Sequence variants of a nanobody against a DUF1659 protein

The target was a DUF1659 domain-containing protein from Bacillaceae.

Target sequence: MAQTMVKAMKLRLTYEIGIGEGGKAIFKSKTYGGVVETATADQLFQVGQALASLSNDPLSMLEKNDLYEVIG

Starting nanobody: QLQLVESGGGLVQAGGSLRLSCTASGSVYRMGWFRQGPGKEREFVAYIYWKNGKTYYADSVKGRFTISRDNAKNTLYLQMNSLKSEDTAVYYCAAVAPLGGGSEEVWGKGTRVTVSS

Co-folded model of the target and the binder:
Amino acid sequence: MAQTMVKAMKLRLTYEIGIGEGGKAIFKSKTYGGVVETATADQLFQVGQALASLSNDPLSMLEKNDLYEVIG
Amino acid sequence: QLQLVESGGGLVQAGGSLRLSCTASGSVYRMGWFRQGPGKEREFVAYIYWKNGKTYYADSVKGRFTISRDNAKNTLYLQMNSLKSEDTAVYYCAAVAPLGGGSEEVWGKGTRVTVSS
């Protein structure tokens, strides 16, 4: 019976760092690994906002990136 | 929900000047102007970042248009000088503002600028 097993859990912050051609935003991301399985959405939000407060660049997106391995 | 209210559009002779205003109902990361002329696609005009005041302009308006902000009134301005017939367009205020853990893009309804010869 096939199963999925979590392989990595990361928090990704995407910042807007400027304006390019045609008025299109330029983005840069930073990713933090080692997120524990028990981390709640509220904890991730608080950590993300705290990290963003250290930057002059606006936070565009805050994502939880989970990678699973499918095993049989 | 962030709201944007534009004003200042109108009819002006070529070579003239006009000042557009846009007031935001809440916090923003950046605000700017786009325009759409008759039969054309919407195009970027200018942006200003709220925190540091850094500005960006389309090549077609550099030296003629000045974007600015008034933090106390939460208001964006576009000073348009040396206006040309090709500047005729609906001018849209746009903002990027905080939402949730990131940001959202919000648009005004537009204000019409007509440049006559």

All the structures and binding effects described here were predicted by computation, and none was measured.

The first trial changed the binder's Ser103 to Ile, with residues numbered sequentially along each chain rather than by an antibody scheme. The serine's backbone had hydrogen-bonded to that of target Ser60. Predicted binding was weaker, so the starting design remained our reference, the best design so far. The variant could not be placed reliably on the target, perhaps because a bulky, branched side chain restricted the loop.

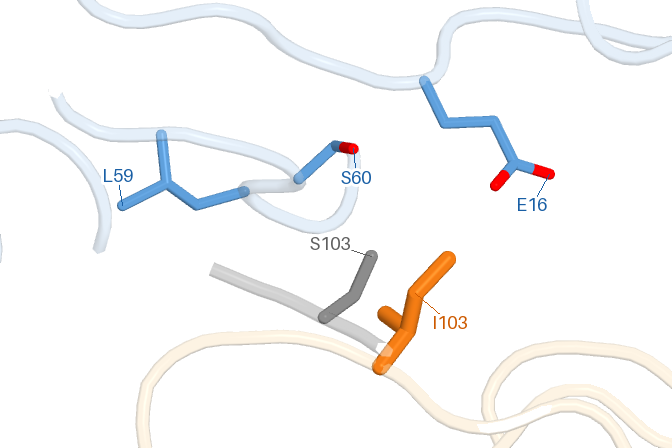
Ser103 to Ile near target Glu16, Leu59 and Ser60, with the old side chain gray, the new one orange and target residues blue. The close-ups each come from a single predicted structure, whose polar contacts are dashed; the discussion ignores those that don't recur across predictions.

The second trial changed the same Ser103, with its backbone bond to target Ser60, to Gly. This was computed to be favorable and became the reference. Glycine made no lasting contact, but the binder shifted: its Tyr29 gained contacts with target Glu16 and Leu59 and a hydrogen bond to the Pro58 backbone, while its Arg30 lost packing against Glu16 but kept their salt bridge. A more flexible loop may have allowed a better overall fit.

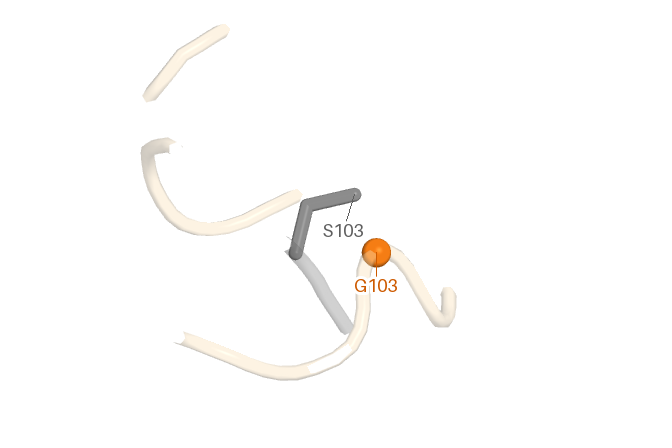
Ser103 to Gly, with the old binder laid onto the new pose.

Next came Tyr49 to Ile. This binder tyrosine lay against target Glu16, Gly18, Ile19 and Pro58, and hydrogen-bonded to Glu16 and the Gly18 backbone. Predicted affinity was far lower, and the reference stood. No dependable complex emerged, plausibly because isoleucine has neither the ring's reach nor its hydroxyl.

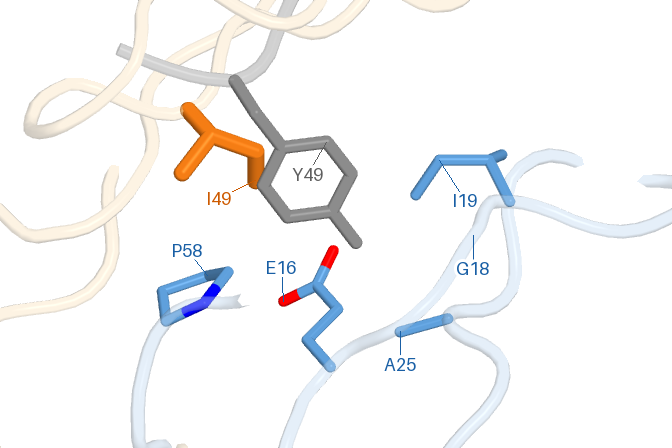
Tyr49 to Ile, with target Glu16, Gly18, Ile19 and Pro58.

The fourth trial changed the binder's Tyr56, which rested on Gly18 and Ile19 in a target strand, to Leu. The calculation strongly disfavored it. With no reliable pose to inspect, we can only infer that leucine covered this strand less well than tyrosine.

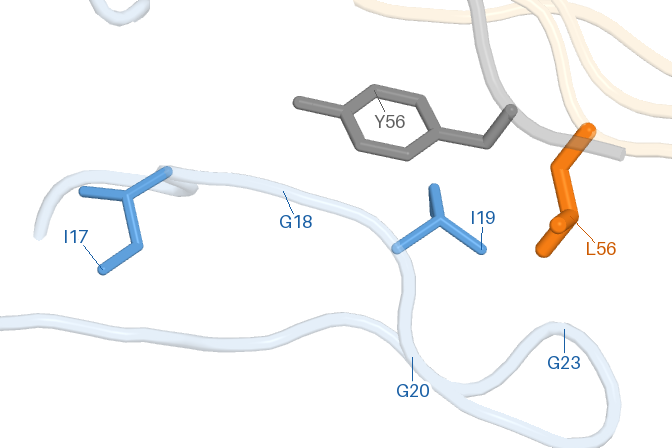
Tyr56 to Leu, with target Ile17, Gly18 and Ile19.

The fifth trial changed Tyr49 to Phe, at the binder position that hydrogen-bonded to target Glu16 and Gly18. Predicted binding was much weaker, and the binder's placement became uncertain. Only the hydroxyl had been removed, which suggests that its hydrogen bonds were central to this tyrosine's role.

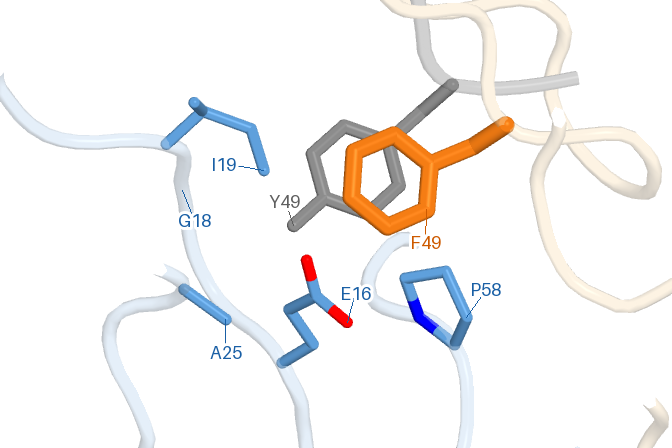
Tyr49 to Phe, with target Glu16, Gly18, Ile19 and Pro58.

The same mutation followed at the binder tyrosine covering target Gly18 and Ile19, Tyr56 to Phe. It was computed to be highly unfavorable and gave no trustworthy pose. The contacts did not explain so large a loss, since this hydroxyl had shown no hydrogen bond to the target.

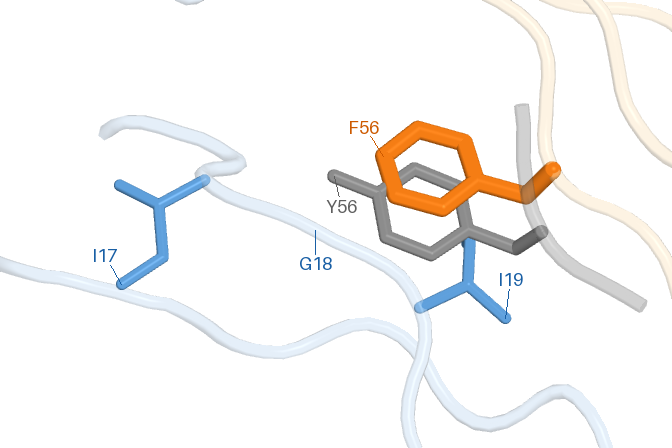
Tyr56 to Phe, with target Ile17, Gly18 and Ile19.

In the seventh trial, the binder's Arg30 went to Gln. The arginine had formed a salt bridge with target Glu16 and leaned on Ile19. Predicted affinity was far lower, and no clear binding mode remained. Glutamine is shorter and neutral, so the lost charge pairing was a likely cause.

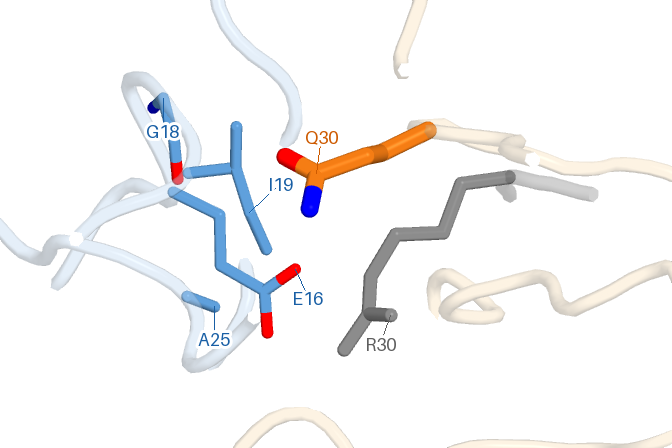
Arg30 to Gln, with target Glu16, Gly18 and Ile19.

The eighth trial combined Asn52 to Leu with Tyr56 to Leu. The binder's Asn52 had hydrogen-bonded to the backbone of the target's Asn56, while its Tyr56 lay over target Gly18 and Ile19. The pair was strongly disfavored by the calculation, leaving the Gly103 design as the reference. The variant had no reliable pose. Since Tyr56 to Leu had done similar damage alone, the effect at position 52 could not be separated.

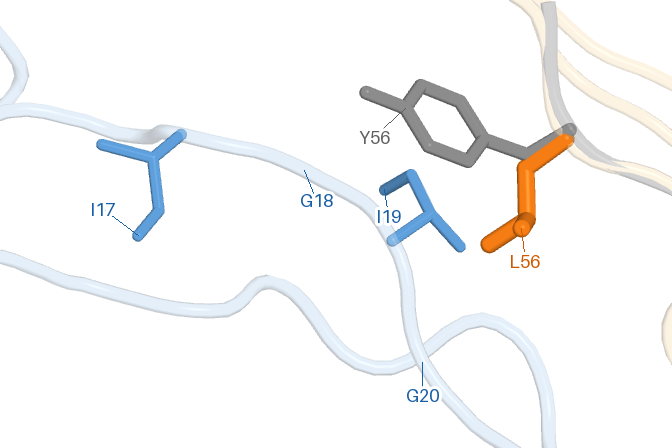
Tyr56 to Leu in the double variant, laid onto the earlier pose, with target Ile17, Gly18 and Ile19.

The ninth trial changed the binder's Leu99, which touched target Leu59 and Met61, to Phe. Predicted binding was stronger, and the mutation was carried forward. The new ring met Phe45 on a target helix, so its longer reach into a hydrophobic patch probably helped.

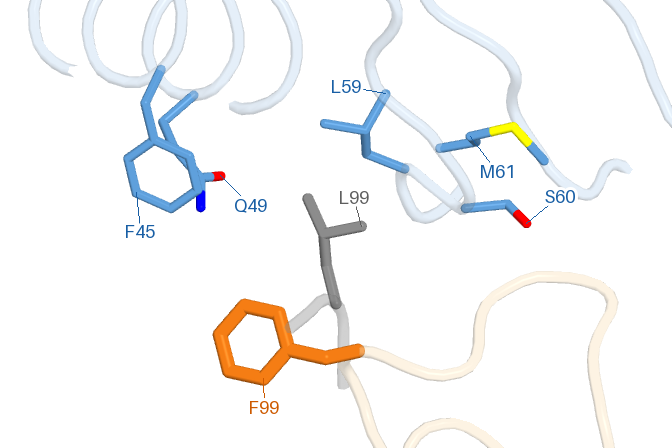
Leu99 to Phe, with target Phe45, Leu59 and Met61.

Then came Tyr29 to Ser. This binder tyrosine contacted target Glu16, Pro58, Leu59 and Ser60, and hydrogen-bonded to the Pro58 backbone. The calculation favored the mutation, and it joined the reference. Serine only grazed Pro58, and the binder's Lys51 lost its contact with that proline too. Lost contacts do not explain a gain, though the large ring may have hindered the fit of neighboring loops.

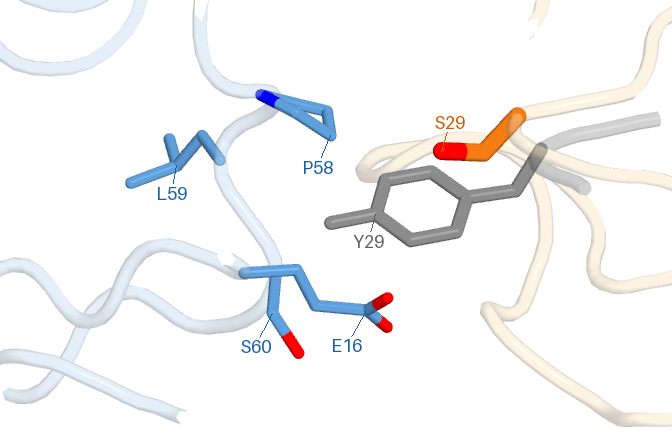
Tyr29 to Ser, with target Glu16, Pro58, Leu59 and Ser60.

The eleventh trial changed the binder's Arg30, still paired with target Glu16 and touching Ile19, to His. Predicted affinity was much lower, and the mutation was dropped. The complex could not be modelled with confidence. Histidine is short and mostly uncharged at neutral pH, so, like glutamine, it probably could not replace the salt bridge.

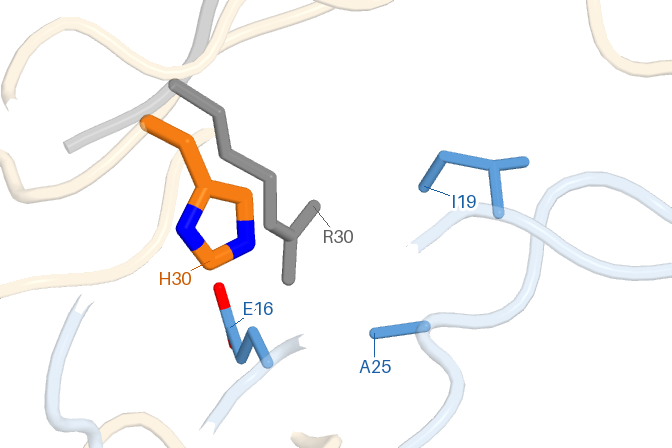
Arg30 to His, with target Glu16, Ile19 and Ala25.

The twelfth trial paired Phe99 to Leu with Gly102 to Asn. In the reference, the binder's Phe99 by now touched target Phe45, Gln49, Leu59, Met61 and Leu62, while its Gly102 had no consistent partner. The pair was computed to be favorable and became the reference. Leu99 kept contact with target Phe45 and Leu59, Asn102 brushed target Phe27 and Met61, and the binder's Gly101 gained a hydrogen bond, backbone to backbone, with target Ser60. The loop may have settled more snugly against that strand, but neither mutation was tested alone in this background, so neither could take the credit.

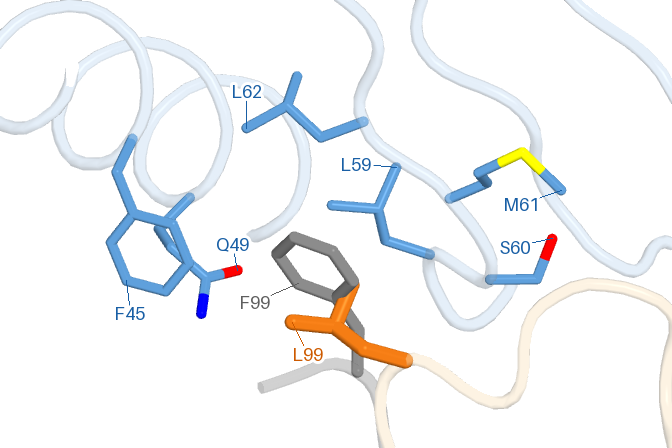
Phe99 to Leu, with target Phe45, Gln49, Leu59, Met61 and Leu62.

The next mutation was Gly101 to Ala, at the binder residue that had just bonded to target Ser60. Predicted binding was weaker, and the reference was kept. Alanine held no persistent contact, although the binder's Lys51 now touched target Pro58 and its Leu99 reached target Met61. The lost hydrogen bond may have required a backbone shape that glycine adopts more easily.

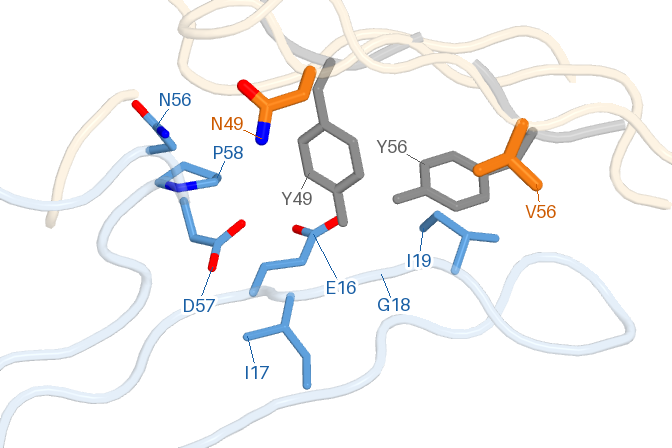

Tyr49 to Asn and Tyr56 to Val.Just before that alanine trial, and from the same reference, another had combined Tyr49 to Asn with Tyr56 to Val. Both binder rings had covered target Gly18 and Ile19, with Tyr49 also hydrogen-bonding to Glu16 and Gly18. The calculation strongly disfavored the pair, and no dependable pose remained. Two small side chains probably could not span the strand, a larger predicted loss than that from Gly101 to Ala.



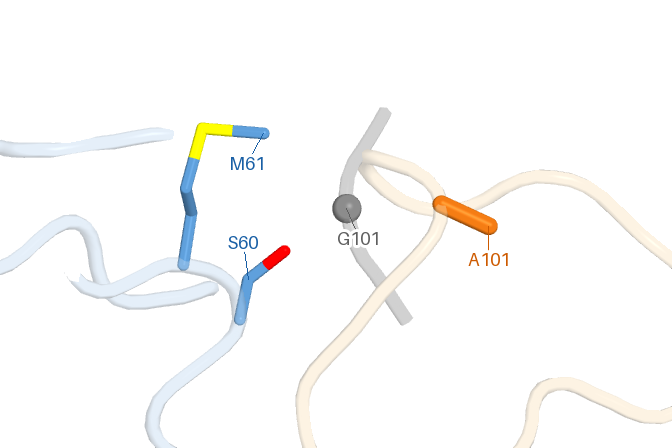
Gly101 to Ala, with target Ser60 and Met61.

The fifteenth trial combined Tyr56 to Phe with Glu105 to Leu. The binder's tyrosine rested on target Gly18 and Ile19, and its glutamate only skimmed target Gly23. Predicted affinity was lower, so neither mutation was kept. This time Phe56 preserved the ring's contacts, while Leu105 found no stable partner. The earlier Phe56 result made the missing hydroxyl a suspect, but either mutation could have contributed.

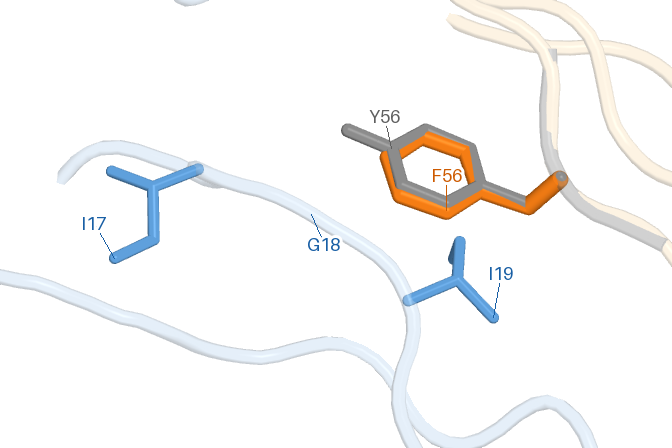
Tyr56 to Phe, with target Ile17, Gly18 and Ile19.

The sixteenth trial changed Tyr49 to Trp. The binder's tyrosine still hydrogen-bonded to target Glu16 and Gly18 and touched Ile19 and Pro58. Predicted binding was far weaker. Tryptophan lay against Glu16, Gly18 and Ile19 but lost both hydrogen bonds and the Pro58 contact, again suggesting that an aromatic ring alone was not enough.

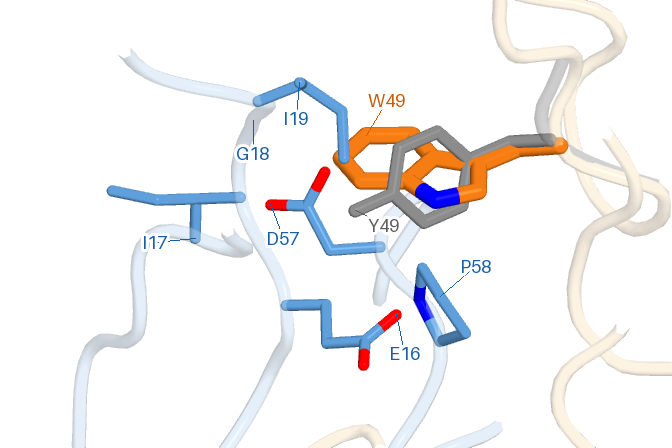
Tyr49 to Trp, with target Glu16, Gly18, Ile19 and Pro58.

The best design was therefore the reference from the twelfth trial, with far higher predicted affinity than the start. It carried Tyr29 to Ser, Gly102 to Asn and Ser103 to Gly, with position 99 back at leucine.

Final nanobody: QLQLVESGGGLVQAGGSLRLSCTASGSVSRMGWFRQGPGKEREFVAYIYWKNGKTYYADSVKGRFTISRDNAKNTLYLQMNSLKSEDTAVYYCAAVAPLGGNGEEVWGKGTRVTVSS

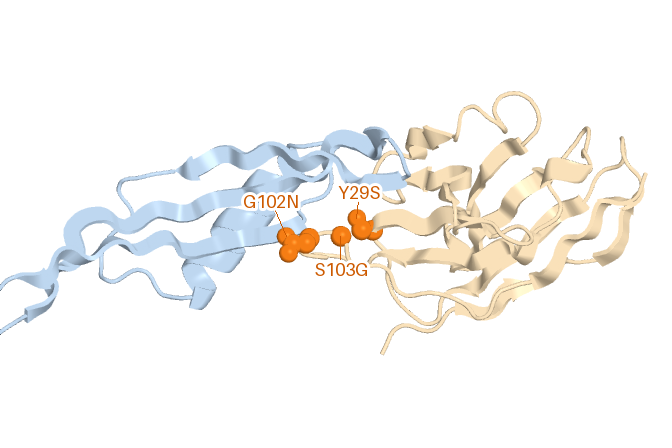
The final complex, with the target pale blue, the binder pale orange and side chains that differ from the start as orange spheres.

So what did this target want from a binder? Along its strand from Glu16 to Ile19, the predictions favored arginine at binder position 30 for the salt bridge, tyrosine at 49 for packing and hydrogen bonds, and tyrosine at 56 to cover Gly18 and Ile19. The binder's Phe44 and Tyr47 also lay against Ile19, and its Lys51 and Asn52 hydrogen-bonded to the target backbone, though none of these was tested alone.

Around target Phe45, Leu59 and Ser60, the predictions favored a hydrophobic leucine or phenylalanine at binder position 99, followed by glycines at 100 and 101 whose backbones bonded to Ser60. They also preferred small residues, serine at 29 and glycine at 103. What they argued against was added bulk at 101 or 103 and, above all, replacing Arg30, Tyr49 or Tyr56, even with a close chemical relative.